The target was a putative HDIG domain from Ruminiclostridium cellobioparum: MNRAQALEELKLRLFDRHILFRSLVVEAIMEELAGYFNADTALWGLTGLLHDIDYEKTLDRPGLHGITGAEILENLDVDEAVVYSVRAHNDRNNIPRKRKMDKALYLSDFVADYIINYCSRHKPMVPETTAGAVLQQIRSGELHPDKFAELGIAQQEFVELALKAFEKVTEP

The starting design was a 63-residue minibinder: KKSEAYQRFLNYFFSHDLRGLEEFEALLALYNELSPREQEASGAIMVGVTERLEELRAARRAQ

This is the structural model for those sequences.
């Protein structure tokens, strides 16, 4: 599946434009991280783009989120590495994150949400202020800081890459 | 470097639930006030908006 096909599949299933936008942000963060780790940029980007394909279908059944997404992607003949990362990204399913891509997706999902929530409250967006706010939210305990060390990247460096990706999506 | 028109566009997108025809038409109106360069750059925000607008307009006509 190429990116254009993946985007069409998302538009068929994600009707909330904010969720579709967040999928594009996570795609961009995963692409920056692939560059950082000298990994497959297209594969990592596709993983970020598709990770919430089941979001609206599983709103009232959060334990099925990720599992349902993985099933949809299997039926679309998506790469098994992408399918596994999507299956493993929801903590409720207790599926181990084994590869760097699995761990990167998990973190990118949280950090994208932190950035977007900050932008909803503080306009216009100021990158330095947003970085501080995201780091503070990481330290407040919802996302365990050891997860960044497990991936092999410092928290501040991750957040800087994520904001760079976000700017590519939102800036001329 | 962001123009006032672009800031209004972004602020609207981030602060509104885009659910109905009125919200999508308001977003499109703000988009149409952008420069061509700004319109090109706002692609991520506008993904699927045209398709959804056409669906909502068709549903309105069927009522």
């Amino acid at each position: 599946m190429n990116r254009a096909q993946a985007l069409e599949e998302l538009k068929l299933r994600l009707f909330d434009r904010h969720i579709l936008f967040r999928s594009l942000v996570v795609e961009a963060i995963m692409e920056e991280l692939a560059g950082y780790f000298n990994a497959d940029t297209a594969l990592w980007g596709l993983t970020g783009l598709l990770h919430d394909i089941d979001y609206e279908k599983t709103l009232d059944r959060p334990g099925l989120h990720g599992i349902t997404g993985a099933e949809i992607l299997e039926n679309l003949d998506v790469d098994e590495a992408v399918v596994y990362s999507v299956r493993a990204h929801n903590d409720r399913n207790n599926i181990p994150r084994k590869r760097k891509m699995d761990k990167a997706l998990y973190l990118s999902d949280f950090v994208a949400d932190y950035i977007i929530n900050y932008c909803s409250r503080h306009k216009p967006m100021v990158p330095e202020t947003t970085a501080g706010a995201v780091l503070q939210q990481i330290r407040s305990g919802e996302l365990h800081p050891d997860k960044f060390a497990e991936l092999g990247i410092a928290q501040q460096e991750f957040v800087e890459l994520a904001l760079k990706a976000f700017e590519k999506v939102t800036e001329p | 470097k962001k123009s006032e028109a672009y800031q209004r566009f972004l602020n609207y997108f981030f602060s509104h639930d885009l659910r109905g025809l009125e919200e999508f038409e308001a977003l499109l109106a703000l988009y149409n006030e952008l420069s061509p360069r700004e319109q090109e750059a706002s692609g991520a925000i506008m993904v699927g908006v045209t398709e959804r607008l056409e669906e909502l307009r068709a549903a309105r006509r069927a009522q």

None of these binders was made or tested; all structures and outcomes were computed.

The site centered on a hydrophobic patch around target Phe21, covered by binder Phe13, Phe14, Ala44 and Ile45. Nearby, target His18 hydrogen-bonded to the binder's backbone, and target Arg17 lay against binder Phe24 and Val49. At the target's C-terminal tail, binder Tyr6 hydrogen-bonded to the backbone of Thr170 and rested on Pro172. Salt bridges joined binder Lys2 to target Glu171 and binder Glu51 to target Lys11. Each mutation below was made in the binder, starting from the best design so far.

## Design 1: Ala44Ser

The verdict on Ala44Ser was a large predicted loss. Alanine, in the binder's third helix, had rested against target Phe21, but with serine the binder could not be placed reliably. Burying a hydroxyl beside an aromatic ring may have cost hydrogen bonds to water without replacing them.

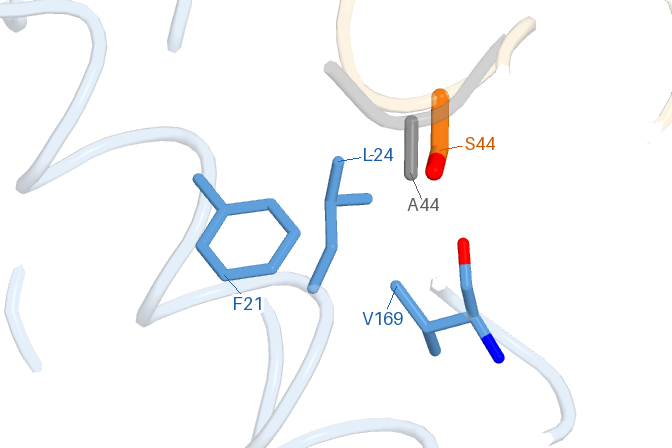
Ala44Ser laid onto the earlier pose, with the old side chain gray, the new one orange, and target Phe21, Leu24 and Val169 blue. Here and below, any dashes link polar atoms that lie close in one sampled model; the text goes by what most predictions agree on, which may be fewer bonds.

## Design 2: Phe14Ile

Phe14Ile was expected to weaken binding greatly. From the first helix, phenylalanine had contacted target Phe21, Ile116, Cys119, Ser120 and Lys123, while its backbone hydrogen-bonded to Ser120. No convincing complex emerged with isoleucine, whose shorter, branched side chain probably could not fill the space of a flat ring.

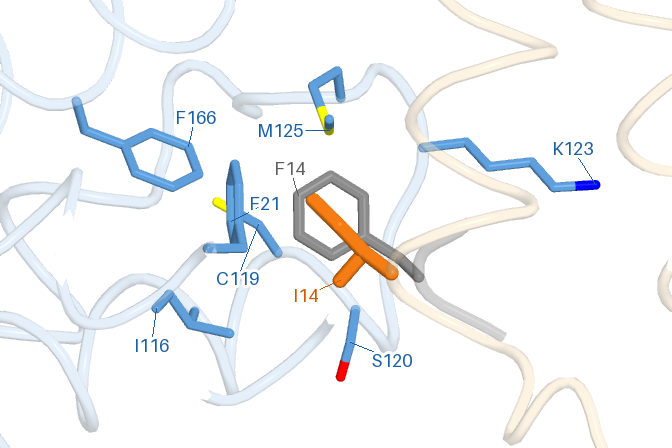
Phe14Ile among target residues including Phe21, Ile116, Ser120 and Lys123.

## Design 3: Phe24Met

With Phe24Met, predicted binding improved greatly. Both side chains, on the second helix, lay against target Arg17. Binder Leu18 also came to touch that arginine, while binder Val49 lost contact with it. Flexible methionine may have followed the arginine's long side chain better than a rigid ring did. Met24 was carried forward.

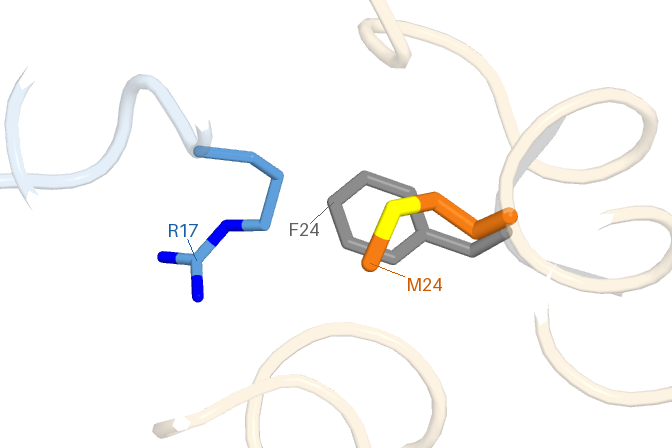
Phe24Met beside target Arg17.

## Design 4: Tyr6Arg

Carrying Tyr6Arg, the binder fell far short of the best design so far in predicted binding. Arginine kept this first-helix position's hydrogen bond to the backbone of target Thr170 and added a salt bridge to Glu171, but gave up tyrosine's packing against Thr170 and Pro172. Binder Arg37 and Glu38 also left Pro172, and binder Val47 lost a backbone hydrogen bond to target Arg17, although binder Leu18 reached target His18. In this setting, the losses apparently outweighed the new charge pair.

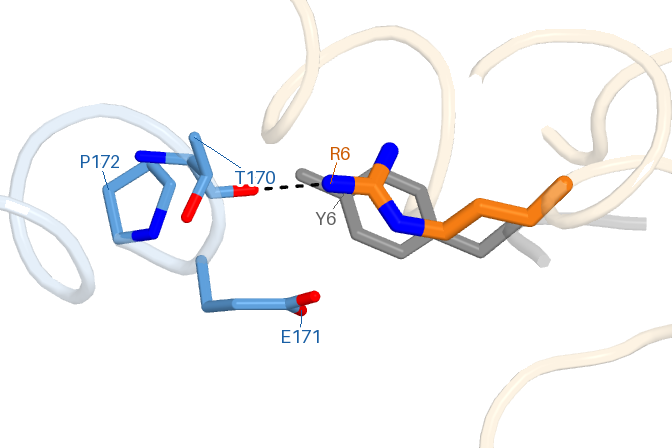
Tyr6Arg with target Thr170, Glu171 and Pro172.

## Design 5: Ala41Ser

Ala41Ser seemed strongly unfavorable to modelled binding. Like alanine, serine touched target Pro172 from the third helix. Binder Arg37 lost its contact with that proline, and binder Leu18 gained one with target His18. A hydroxyl may have suited the nonpolar proline ring poorly, but these small shifts did not explain so large a loss.

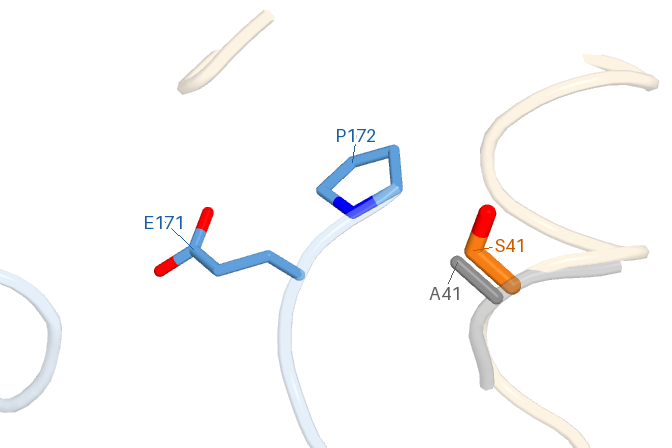
Ala41Ser beside target Glu171 and Pro172.

## Design 6: Ala44Leu

When Ala44Leu went into the binder, predicted affinity fell sharply. In the best design so far, alanine nestled among target Phe21, Leu24 and Val169; leucine left the binding arrangement uncertain. Together with the serine result, this suggested a tight space that needed a side chain both small and nonpolar.

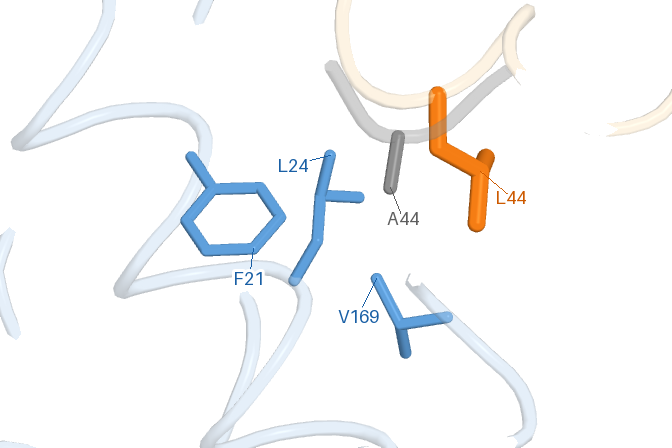
Ala44Leu with target Phe21, Leu24 and Val169.

## Design 7: Leu18Tyr

For Leu18Tyr, the computed verdict was a heavy loss. Leucine, in the loop after the first helix, had leaned on target Arg17, and the tyrosine variant found no dependable position on the target. Aromatic rings can stack well with arginine, but this one may have been too bulky for the loop.

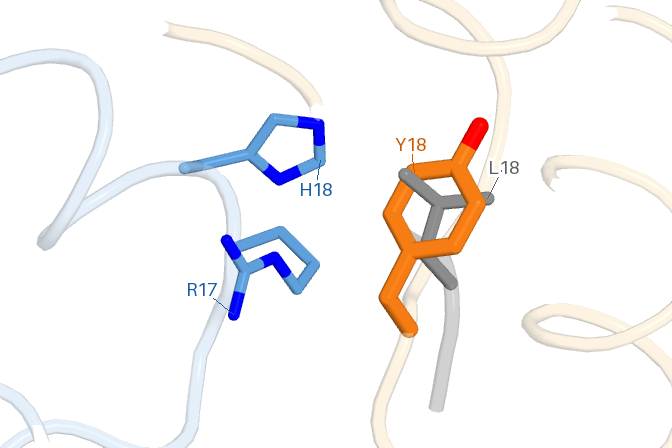
Leu18Tyr beside target Arg17 and His18.

## Design 8: Leu18Ala

Leu18Ala was expected to make binding much weaker. Shortening the side chain removed the branch that had been available to cover target Arg17, and the complex again became uncertain. Since larger and smaller replacements both fared badly, leucine's size and shape probably mattered.

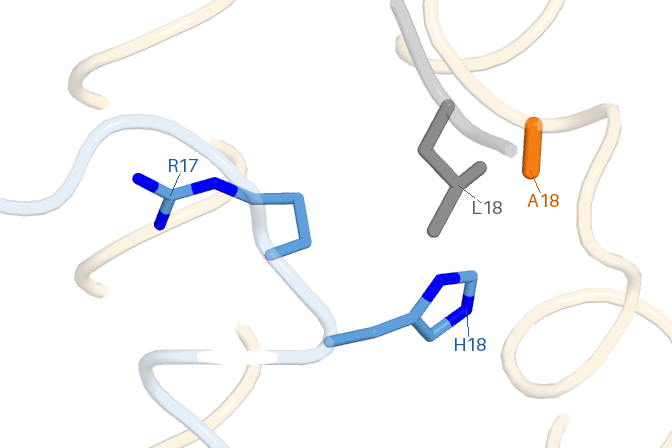
Leu18Ala laid onto the earlier pose, with target Arg17 and His18.

## Design 9: Arg37Met

In the case of Arg37Met, predicted binding suffered. Arginine had reached from the third helix to lie against target Pro172, which methionine only grazed. No salt bridge to the target was at stake, so the cost may have come from looser packing.

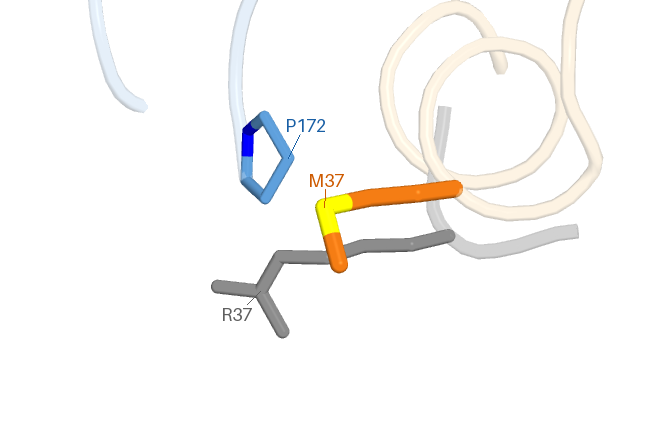
Arg37Met near target Pro172.

## Design 10: Tyr6Trp

The binder carrying Tyr6Trp was predicted to underperform the best design so far. Tryptophan still covered target Pro172 but lost both the packing and the hydrogen bond at Thr170. New contacts from binder Leu18 to target His18 and from binder Arg52 to target Phe15 apparently did not compensate. Reaching the target's backbone may have mattered more than having a larger ring.

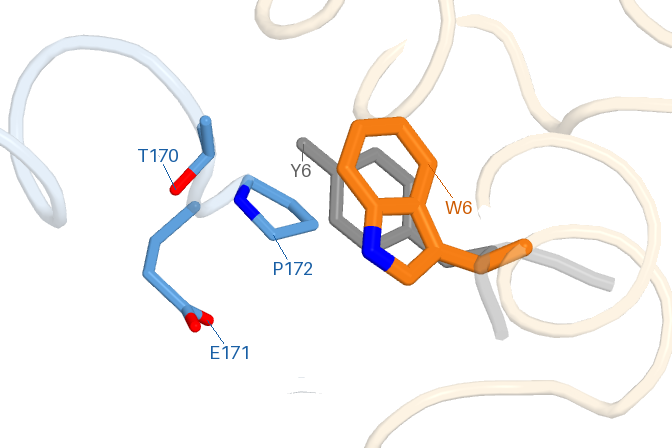
Tyr6Trp with target Thr170, Glu171 and Pro172.

## Design 11: Glu38Leu

Placed in the best design so far, Glu38Leu appeared highly unfavorable to predicted binding. Glutamate, on the third helix, had touched target Pro172, whereas leucine yielded no trustworthy complex. Leucine would ordinarily suit a proline ring, so that contact alone did not explain the result.

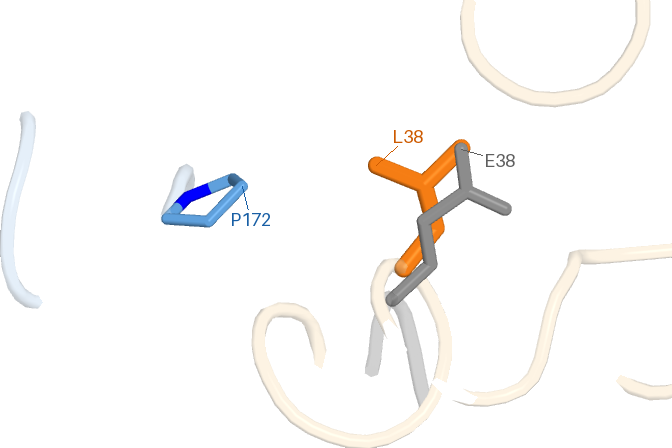
Glu38Leu near target Pro172.

## Design 12: Ile45Phe

When Ile45Phe was introduced, predicted affinity rose. Isoleucine had contacted target Phe21 from the third helix; phenylalanine kept that contact and extended to Thr170. Binder Leu18 gained a backbone-to-backbone hydrogen bond with target Arg17 and packing against His18. Meanwhile, binder Tyr6, Arg37 and Glu38 left target Pro172, and binder Asp17 approached the like-charged target Asp16. Broader coverage of the central patch and a closer-fitting loop plausibly outweighed those costs. Phe45 was carried forward with Met24.

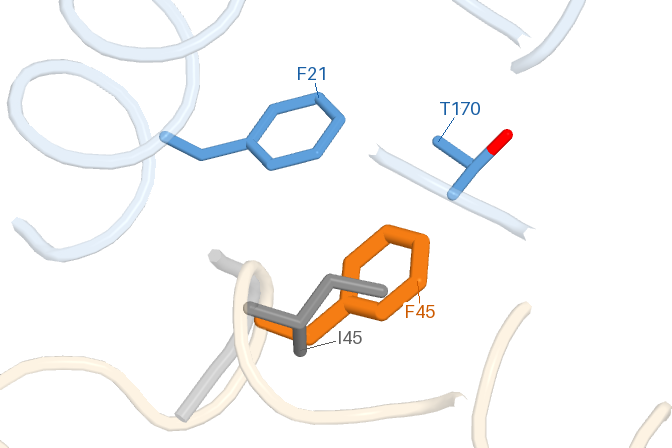
Ile45Phe with target Phe21 and Thr170.

## Design 13: Ala44Pro

Ala44Pro came out as a large predicted loss. Proline kept alanine's contacts with target Phe21 and Val169, but binder Leu18 lost its hydrogen bond to target Arg17 and its contact with His18. Binder Tyr6 and Glu38 returned to target Pro172, binder Val47 met target Lys11, and the two aspartates separated. Proline lacks the amide hydrogen that helps hold a helix together, so it may have distorted the third helix and shifted the interface.

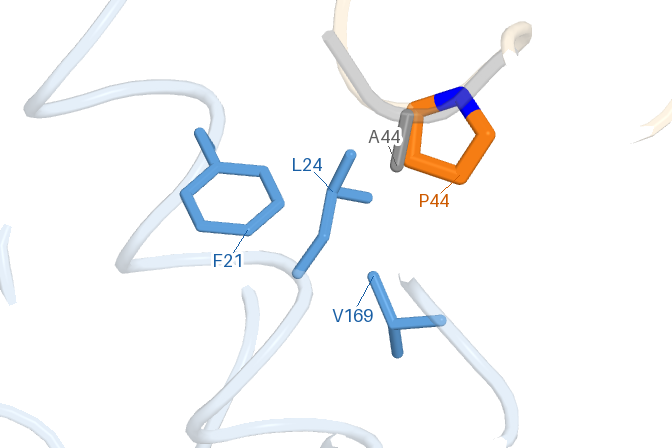
Ala44Pro with target Phe21, Leu24 and Val169.

## Design 14: Lys2Tyr

Lys2Tyr was expected to weaken binding. Near the binder's N-terminus, it traded a salt bridge with target Glu171 for packing against Val126 and Pro172. Binder Lys1 took over the bridge, and binder Ala44 lost contact with target Val169. The substitute charge pair and added packing seemingly did not make up for what was lost.

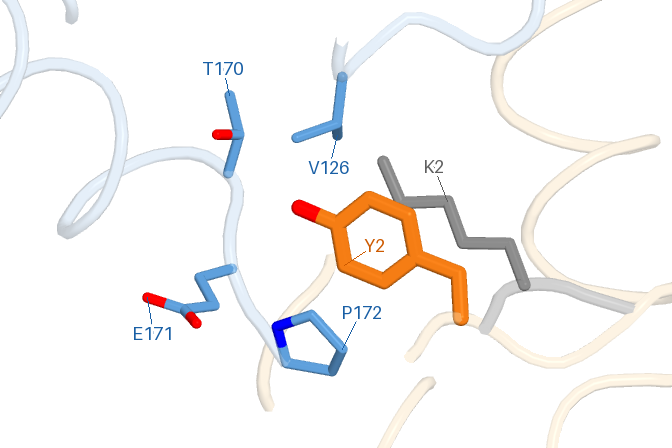
Lys2Tyr with target Val126, Thr170, Glu171 and Pro172.

## Design 15: Asn11Ser

As for Asn11Ser, predicted binding was essentially unaffected. Asparagine, on the first helix, had lain against target Lys123 and hydrogen-bonded to it, while serine hardly reached it. That bond was probably worth little, as is common where water can take a partner's place. Asn11 was retained.

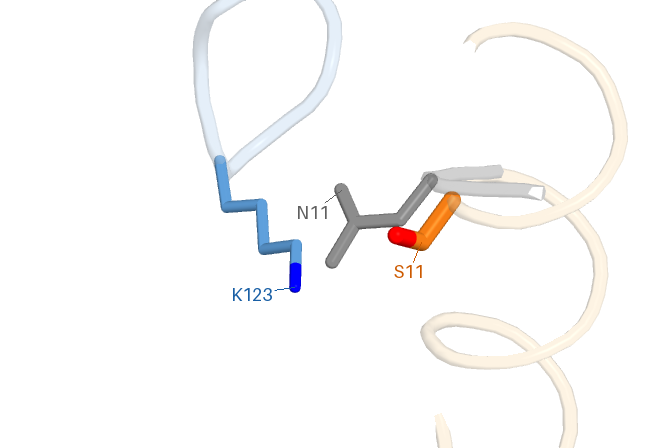
Asn11Ser beside target Lys123.

## Design 16: Arg52Gln

With Arg52Gln, the binder trailed the best design so far in modelled binding. Glutamine, on the fourth helix, kept the packing against target Phe15 and added hydrogen bonds to that residue's backbone and to Arg17. Elsewhere, binder Leu18 lost its backbone bond to Arg17, binder Ala44 shifted from target Val169 to Leu24, and binder Tyr6 and Glu38 regained target Pro172. The new hydrogen bonds may have come at the expense of the overall fit.

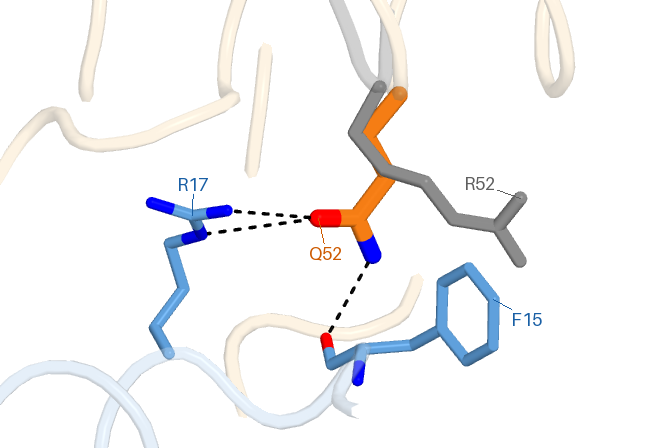
Arg52Gln with target Phe15 and Arg17.

## Design 17: Phe45Glu

Phe45Glu looked severely unfavorable to computed binding. The ring had spanned target Phe21 and Thr170, and with glutamate no bound arrangement could be assigned with confidence. The likely cause was the loss of aromatic packing, compounded by a charge facing a hydrophobic patch.

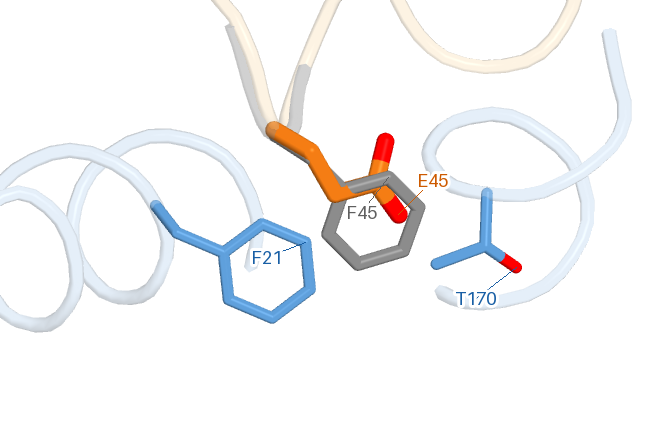
Phe45Glu laid onto the earlier pose, with target Phe21 and Thr170.

## Design 18: Lys2Arg

When Lys2Arg was put into the binder, predicted affinity fell. Both residues formed a salt bridge with target Glu171, so the contacts offered no explanation. Keeping the positive charge was evidently not enough.

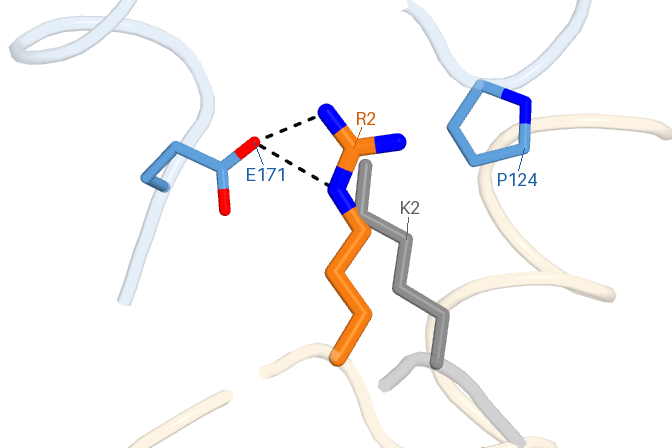
Lys2Arg near target Pro124 and Glu171.

## Design 19: Tyr6Arg

Tyr6Arg was assessed again, now alongside Phe45, and the verdict was a predicted gain. Tyrosine by this stage only brushed target Thr170. Arginine restored the hydrogen bond to that residue's backbone and added a salt bridge to Glu171, though binder Ala44 lost contact with target Val169. In design 4, the same mutation had displaced a well-packed tyrosine; here there was probably little left to give up. Arg6 was kept.

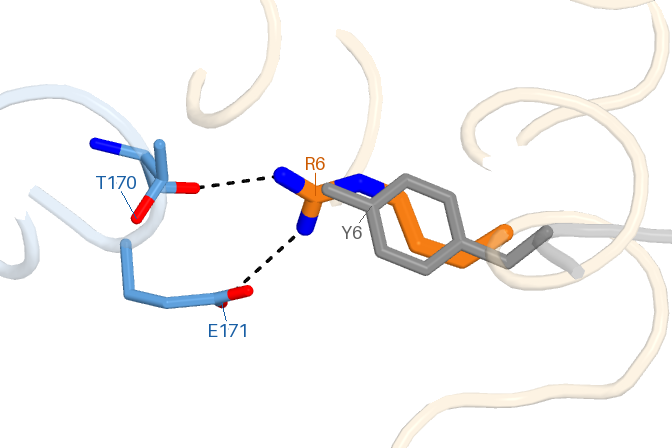
Tyr6Arg beside target Thr170 and Glu171.

## The final design and what the predictions favored

The best design overall combined Tyr6Arg, Phe24Met and Ile45Phe: KKSEARQRFLNYFFSHDLRGLEEMEALLALYNELSPREQEASGAFMVGVTERLEELRAARRAQ

It was predicted to bind far better than the starting design, and its interface was modelled with confidence.

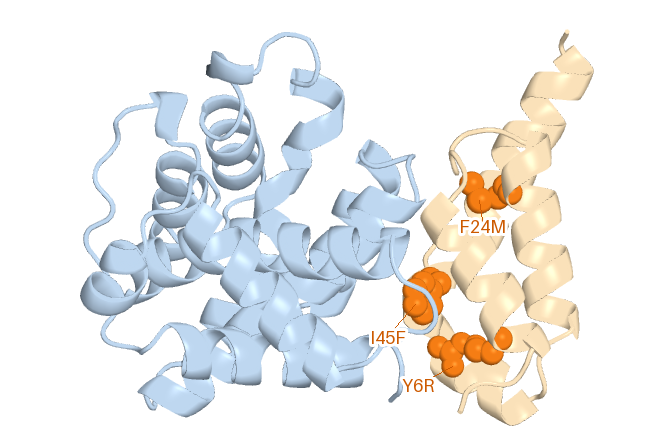
The whole final complex, with the target pale blue, the binder pale orange and the side chains that differ from the start as orange spheres.

The predictions favored a closely fitted nonpolar core around target Phe21, built from binder Phe13, Phe14, Ala44 and Phe45. Phenylalanine did better than isoleucine at both 14 and 45, while position 44 called for a small, nonpolar residue compatible with a helix. Target Arg17 formed a second anchor, best served by binder Leu18 and a flexible Met24. In the final complex it also hydrogen-bonded to the backbone of binder Val47 and Gly48, as target His18 did to that of binder Phe13 and His16.

Around this core, the favored design offered complementary charges: binder Lys2 and Arg6 to target Glu171, binder Arg19 to target Asp16 and Glu56, and binder Glu51 to target Lys11. The last two binder positions were never varied. Lysine was preferred at position 2, and arginine helped at position 6 only once Phe45 was present, so a rejected mutation could be worth revisiting after the interface shifted.

The predictions argued against serine at binder position 41 or 44, leucine or proline at 44, a negative charge at 45, and resizing Leu18. They also favored keeping binder Arg37, Glu38 and Arg52 over the replacements tried. Extra hydrophobic bulk or hydrogen bonds did not reliably help, and the target appeared above all to reward a close fit around its Phe21 and Arg17.